The target was a molybdenum cofactor biosynthesis protein from Methanomicrobiales, or possibly one domain of it. The binding site lay mainly along two of its helices, where nonpolar side chains were bordered by charged ones.

Target sequence: MAGTLLVEWRHIGESVDATCERCAATGRTLNEVVAAIRPALSARRIRVRVTETVLPPERIAESNTILFNGIPIEDLLDEVRVEMTPCASCSCITGTDASCRAIVCGGETHEALPADLILKAALRALEP

The starting design was a minibinder of 81 residues: GTKRRRFVQEFLKKGRLLGVLDLVYIEDVSEEYIERERRRQRRRLERALKGVKSKSDRRFLKGLFEGLWEVVEERYEELKQ

Folding the sequences together gives this model.
Amino acid sequence: MAGTLLVEWRHIGESVDATCERCAATGRTLNEVVAAIRPALSARRIRVRVTETVLPPERIAESNTILFNGIPIEDLLDEVRVEMTPCASCSCITGTDASCRAIVCGGETHEALPADLILKAALRALEP
Amino acid sequence: GTKRRRFVQEFLKKGRLLGVLDLVYIEDVSEEYIERERRRQRRRLERALKGVKSKSDRRFLKGLFEGLWEVVEERYEELKQ
């Protein structure tokens, strides 16, 4: 079945080279996961489109977010929650003491989103 | 890098890795069948990892394996209900 996996990565900062450490790590891992699955999805006639949404500093609560077909990663995963954790590199960008999104899963806090959670959510978004 | 990307793509493609998502729909599927297939694919991953020297590359490939098989096993449990 032909289809599209729309991937949106939201972050403060101008680019992957000018964002906070956790966002940069998330972005790199996301790009690697997408590159890894794109050929297999293309064989199933599913196109992957990745967009980057640069947020102003006042919208830091939305930073470090991945959406698949408009669904936030935390809504595609079971028994996870979003937590705001202190982020020194985010504070350098905002100019104030800042916290940024992290995903808590299985009692472990993931400030940079790992490949297994990204892949799982992507596959969940593609379920009929 | 380019070597990492090509290696990962070949592993996923040649192993028919995304095809395992359909295992839960075969006739007479069982937990033992799923576990056997996961073990078979883990052995393939471990053989592939012998040629991967980068610690970050090894972690990435293991992450892909884990994420995929978590989905497979969850689909099986949902269908079993």
């Amino acid at each position: 079945m032909a289809g599209t996996l729309l991937v949106e990565w939201r972050h403060i900062g101008e680019s992957v080279d000018a964002t906070c450490e956790r966002c940069a790590a998330t972005g790199r891992t996301l790009n690697e996961v997408v590159a890894a699955i794109r050929p297999a999805l293309s064989a199933r006639r599913i196109r992957v489109r990745v967009t980057e949404t640069v947020l102003p500093p006042e919208r830091i609560a939305e930073s470090n977010t991945i959406l698949f077909n408009g669904i936030p990663i935390e809504d595609l995963l079971d028994e996870v929650r979003v937590e705001m954790t202190p982020c020194a590199s985010c504070s350098c960008i905002t100019g104030t003491d800042a916290s940024c999104r992290a995903i808590v899963c299985g009692g472990e806090t993931h400030e940079a989103l790992p490949a297994d959670l990204i892949l799982k959510a992507a596959l969940r978004a593609l379920e009929p | 890098g380019t070597k990492r990307r090509r290696f990962v793509q070949e592993f996923l493609k040649k192993g028919r890795l995304l095809g395992v998502l359909d295992l839960v729909y075969i006739e007479d599927v069982s937990e033992e069948y799923i576990e056997r297939e996961r073990r078979r694919q883990r052995r393939r991953l471990e053989r592939a990892l012998k040629g991967v020297k980068s610690k970050s590359d090894r972690r990435f490939l293991k992450g892909l394996f884990e994420g995929l098989w978590e989905v497979v096993e969850e689909r099986y449990e949902e269908l079993k209900q």

All structures here were computed rather than measured, so every effect on binding should be read as a prediction. Each step made one mutation in the parent sequence, the best design up to that point.

The first step changed the binder's Arg5, in helix 1, to Phe. The arginine had no consistent contact with the target. The predicted verdict was a loss, and the variant could not be placed on the target with confidence. No lost contact explained this, and the starting design stayed as the parent.

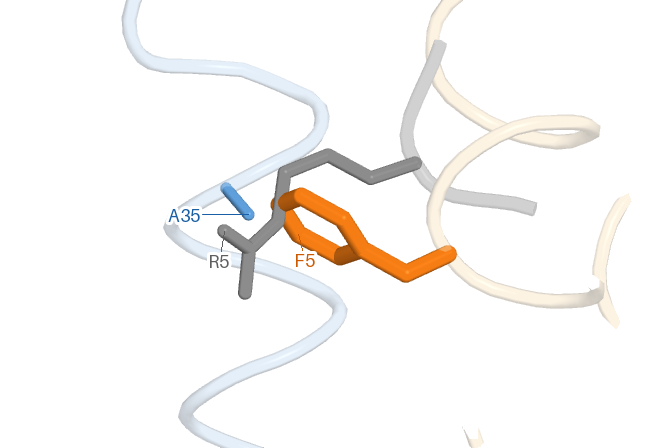
Arg5 to Phe near the target's Ala35, with the old side chain in gray, the new one in orange and target residues in blue. Only one of the repeated predictions is pictured each time, with dashes for its possible hydrogen bonds; the text counts only contacts that most of the models share.

Next door, Arg4, which also lacked a regular partner on the target, was changed to Leu. The modelled interaction suffered greatly, leaving no reliable binding arrangement, and the mutation was dropped. The contacts offered no reason, though a charged side chain may have suited the binder's own surface better.

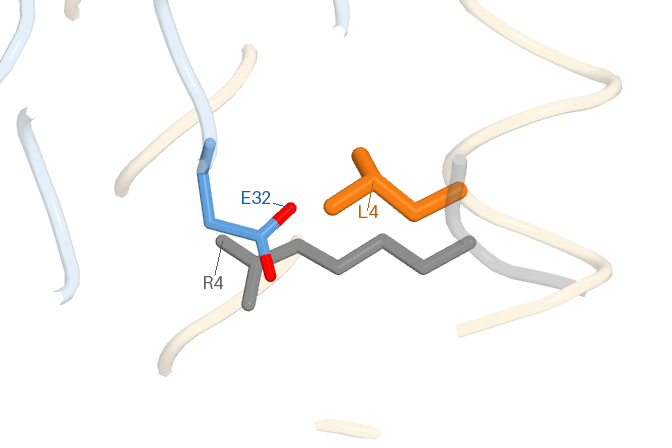
Arg4 to Leu, overlaid on the parent's pose, near the target's Glu32.

In helix 4, the binder's Glu74 formed salt bridges with the target's Lys120 and Arg124, close to the like charge of its Asp78. When Glu74 to Asp was tried, predicted binding held about steady. The shorter acid kept all three relationships, and the binder's Glu70 now rested against Lys120. Charge seemed to matter more than reach, and the parent was retained.

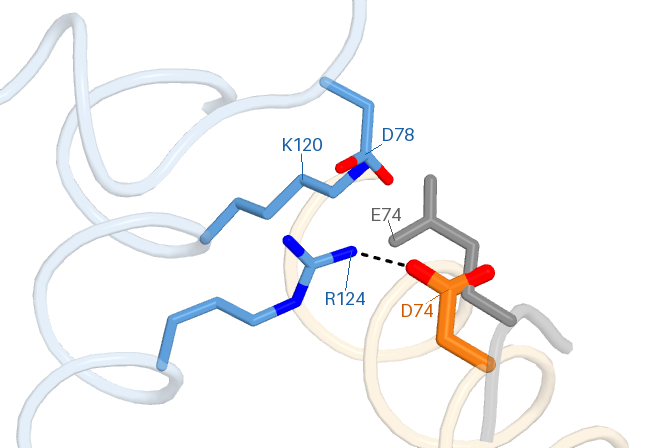
Glu74 to Asp with the target's Asp78, Lys120 and Arg124.

The next mutation was Phe60 to Tyr, in the same helix, where the ring lay against the target's Glu32, Val33, Ala36 and Ala115. Carrying it, the design was predicted to bind far more weakly than the parent, and its position became uncertain. The snug, largely nonpolar setting probably had neither room nor a partner for a hydroxyl group. Phe60 was kept.

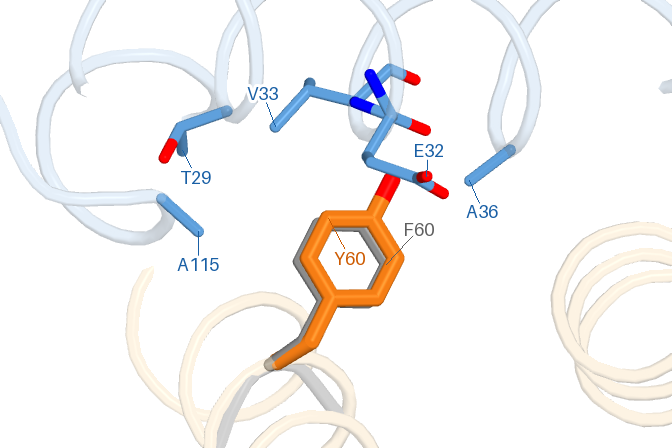
Phe60 to Tyr, overlaid on the parent's pose, among the target's Glu32, Val33, Ala36 and Ala115.

One turn along, the binder's Leu64, which touched the target's Val33 and Leu119, became Ile. The computed result was much weaker binding, with no dependable placement, so leucine stayed. Isoleucine is the same size but branches nearer the backbone, which may have spoiled both the fit and the helix.

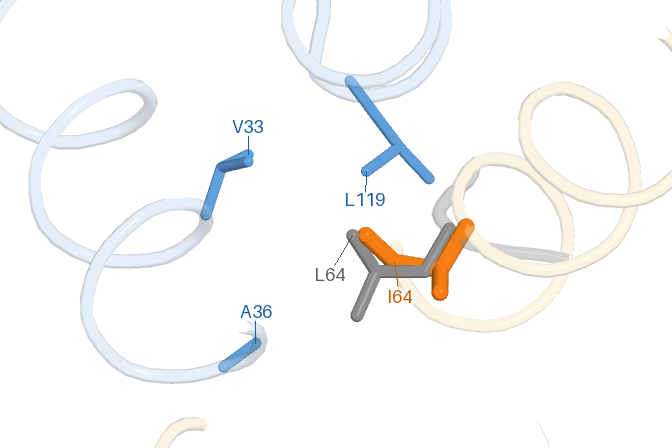
Leu64 to Ile beside the target's Val33, Ala36 and Leu119.

Back in helix 1, Leu12 to Tyr replaced a side chain that rested on the target's Ala36. The prediction was a loss, without a trustworthy model of the complex, and the parent stood. A long, rigid ring may have sat poorly against so shallow a patch.

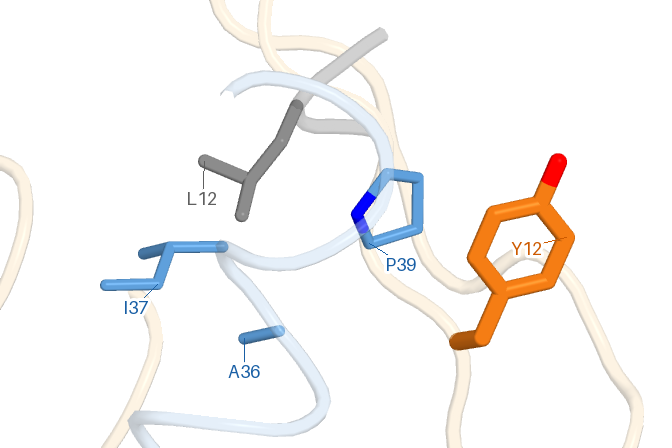
Leu12 to Tyr, overlaid on the parent's pose, near the target's Ala36, Ile37 and Pro39.

Leu12 to Ile then tested the same contact with Ala36 at unchanged size. The predicted interaction suffered, and this variant, also uncertainly placed, was discarded. Together the two steps suggested that leucine's particular shape mattered here.

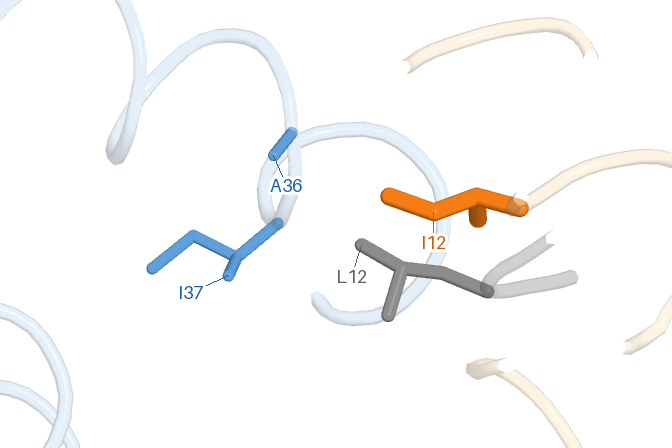
Leu12 to Ile beside the target's Ala36 and Ile37.

In helix 2, the binder's Asp22 only grazed the target's Arg44. With Asp22 to Phe, modelled binding dropped sharply and no convincing arrangement emerged. The mutation, which was not kept, had put a bulky ring in place of a small acid that probably complemented the arginine's charge.

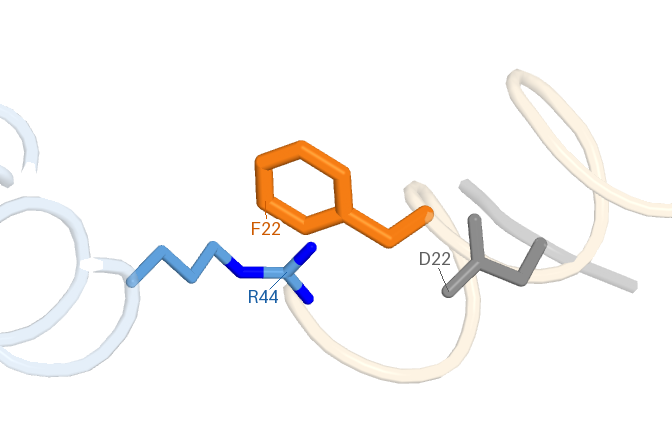
Asp22 to Phe, overlaid on the parent's pose, near the target's Arg44.

Further along helix 2, Tyr25, which had no lasting contact with the target, was changed to Trp. This design was expected to bind more strongly and became the parent sequence. The larger ring lay against the target's Arg44 and Leu126, plausibly anchoring that edge of the site. Elsewhere, the binder's Leu21 reached Ala40 and its Glu70 settled against Lys120, while its Arg75 lost a salt bridge to Glu127.

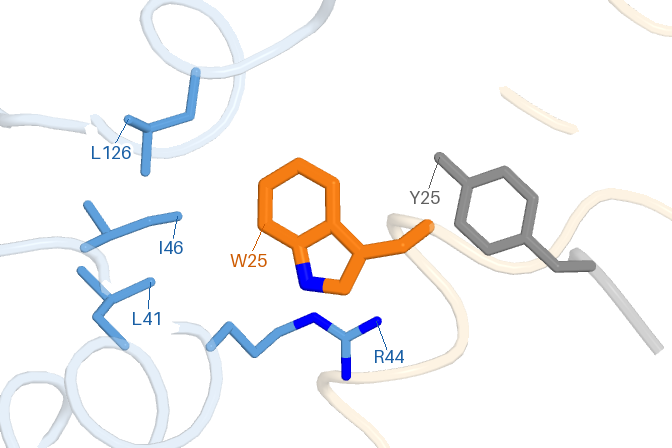
Tyr25 to Trp, with the old binder overlaid on the new pose, among the target's Leu41, Arg44, Ile46 and Leu126.

Gly63 to Ala added a methyl group where helix 4 brushed the target's Ala115 and Asp116. Computed binding was far weaker, and the binder's position was left in doubt. Alanine usually favors a helix, so the likelier explanation was that the two proteins came too close here for any side chain. Glycine remained.

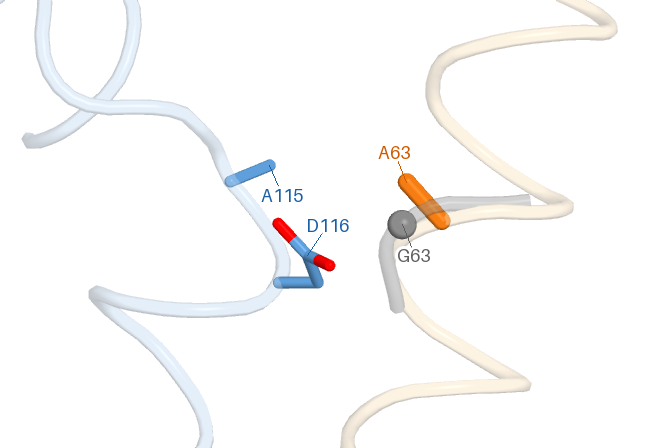
Gly63 to Ala opposite the target's Ala115 and Asp116.

The following step changed Leu18, in helix 2, to Phe. In the current parent, this leucine touched the target's Ala36 and Ile37. The verdict was a predicted gain, and the mutation was carried forward. The ring kept both contacts and added Ala40 and Leu119, apparently filling nonpolar space between the target's two helices. The binder's Trp25 also reached Pro128.

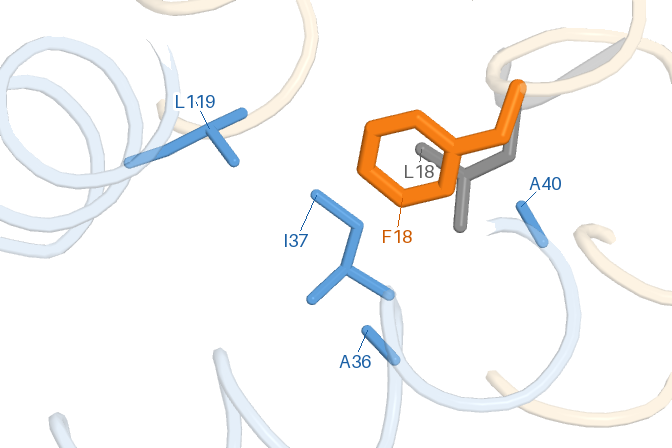
Leu18 to Phe among the target's Ala36, Ile37, Ala40 and Leu119.

Near the end of helix 4, the binder's Glu78, which sat close to the similarly charged Glu127 of the target, was changed to Arg. The modelled interaction benefited, making this the new parent. Arg78 formed a salt bridge with Glu127, and Trp25 rested on the target's Leu126. Turning repulsion into attraction probably outweighed the arginine's nearness to the target's Arg124.

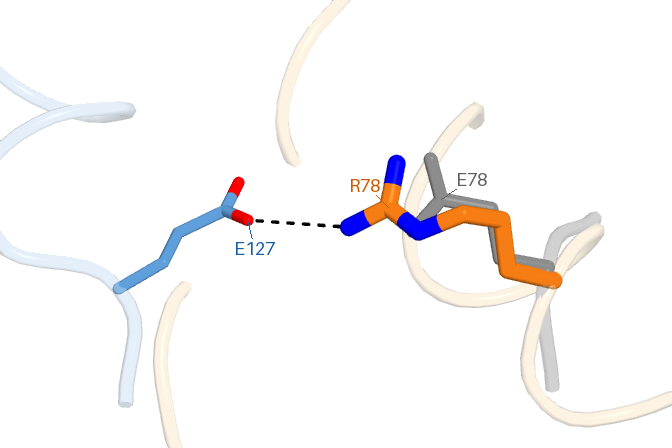
Glu78 to Arg beside the target's Glu127.

By now the binder's Arg5 leaned on the target's Glu32. When Arg5 to Glu was tried, binding stayed about level in the prediction, and the parent was unchanged. Glu5 made no regular contact, but the binder's Gln9 hydrogen-bonded to the backbone of the target's Ala35, and its Leu68 met Leu123. Given the earlier Phe result, this position may have needed polarity more than a particular charge.

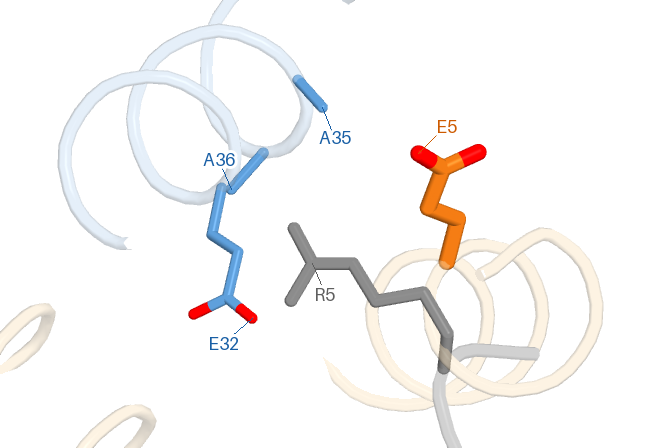
Arg5 to Glu near the target's Glu32, Ala35 and Ala36.

The binder's Leu12, still resting on the target's Ala36, was next changed to Phe. The variant was predicted to be a much weaker binder than the parent and was set aside. Phe12 still touched Ala36, but the binder's Phe60 no longer did, and Arg78 moved away from the target's Arg124. The ring may have nudged the binder out of position, again suggesting a fit specific to leucine.

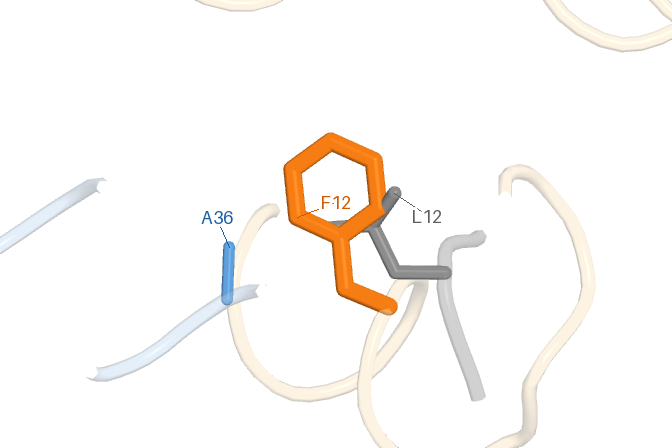
Leu12 to Phe against the target's Ala36.

In helix 4, Leu68 to Phe enlarged a residue that only skimmed the target's Leu119 and Leu123. The computation gave essentially unaltered binding, so Leu68 stayed. The ring touched the same pair just as lightly, and its extra bulk seemingly added no useful packing.

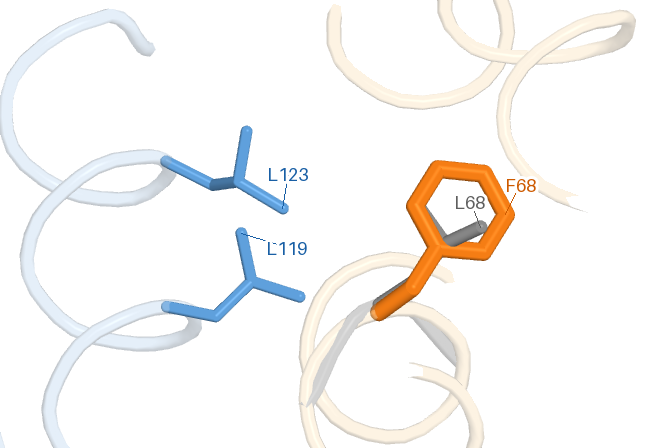
Leu68 to Phe near the target's Leu119 and Leu123.

Asp22 to Glu lengthened a binder side chain that by this stage formed a salt bridge with the target's Arg44. The predicted outcome was a loss, and aspartate was retained. Glu22 kept the bridge and even lay against the arginine, so the contacts did not explain the result. As Phe had also fared poorly, a short acid may simply have fitted best.

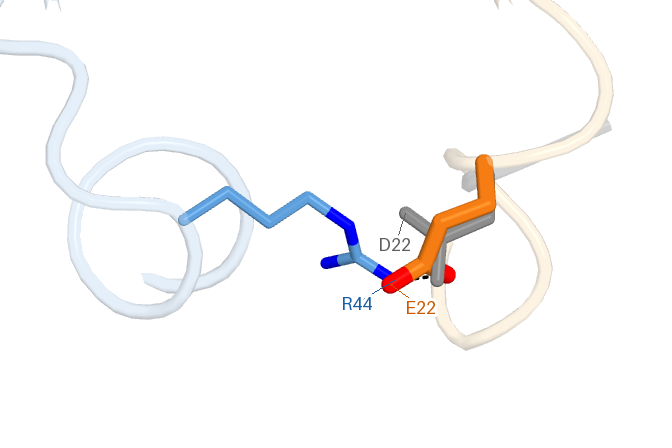
Asp22 to Glu beside the target's Arg44.

Leu64 to Val shortened the binder side chain that met the target's Val33 and Leu119. The predicted interaction suffered badly, and the mutation was rejected. Val64 touched only Leu119, and the binder's Trp25 lost contact with Leu126. Like isoleucine, valine branches near the backbone, and neither seemed able to match leucine's reach.

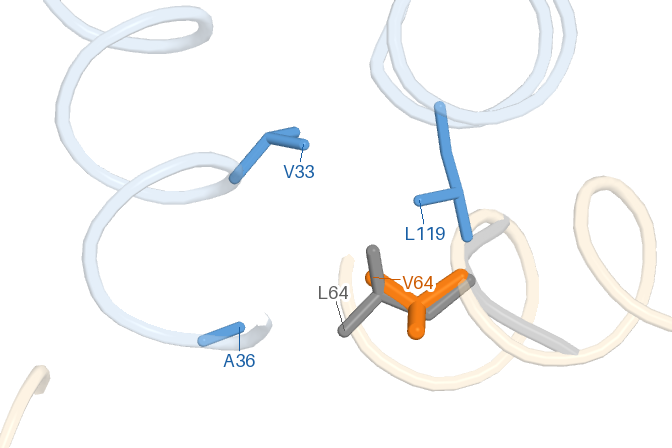
Leu64 to Val near the target's Val33, Ala36 and Leu119.

The binder's Glu70, in helix 4, lay against the target's Lys120 and formed a salt bridge with it. With Glu70 to Gln, modelled binding held roughly steady, and the parent was kept. The amide preserved the packing and replaced the bridge with a hydrogen bond, suggesting that a polar partner was enough.

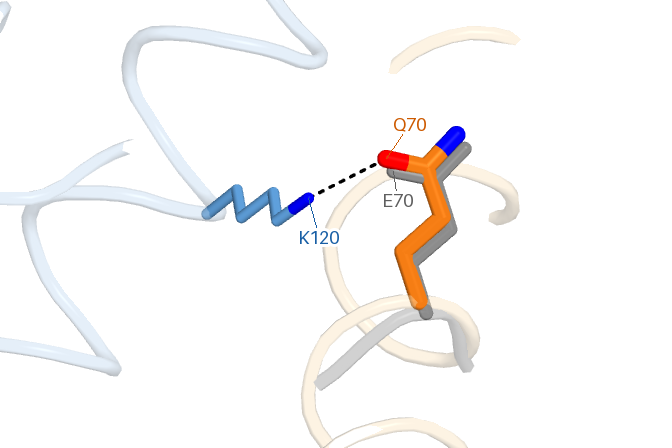
Glu70 to Gln beside the target's Lys120.

The best design overall combined Tyr25 to Trp, Leu18 to Phe and Glu78 to Arg. It was predicted to bind far better than the starting design, with a confidently modelled interface.

Final sequence: GTKRRRFVQEFLKKGRLFGVLDLVWIEDVSEEYIERERRRQRRRLERALKGVKSKSDRRFLKGLFEGLWEVVEERYERLKQ

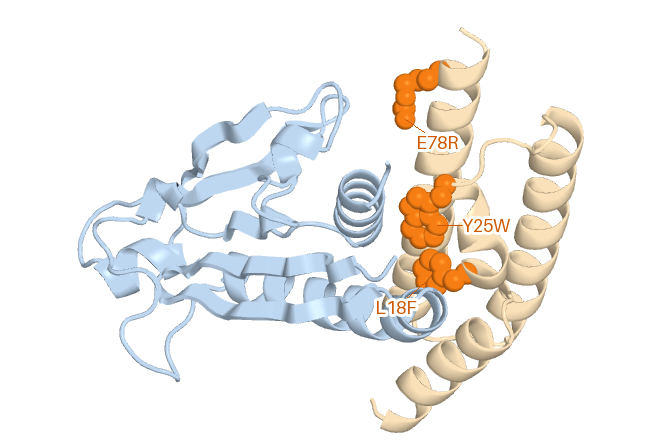
The final complex, with the target in pale blue, the binder in pale orange and the mutated side chains Phe18, Trp25 and Arg78 as orange spheres.

The predictions favored a binder that covered the target's nonpolar surface, from Val33, Ala36, Ile37 and Ala40 across to Leu119 and Leu123, with closely fitted side chains. These were Phe at binder positions 18 and 60 and Leu at 12 and 64, supported by Leu21 and Val71, which were never varied. Trp25 extended the interface over the target's Arg44, Ile46, Leu126 and Pro128, and hydrogen-bonded to the backbone of Leu126.

Around this core, the models favored complementary polar groups on the binder: Asp22 for the target's Arg44, Arg78 for Glu127, either acid at 74 for Lys120 and Arg124, and Glu or Gln at 70 for Lys120. They argued against rings or Ile at binder position 12, Ile or Val at 64, a hydroxyl on Phe60, even a methyl at Gly63, larger residues at 22, and nonpolar replacements for Arg4 and Arg5. Added bulk improved predicted binding only where it found more of the target to cover.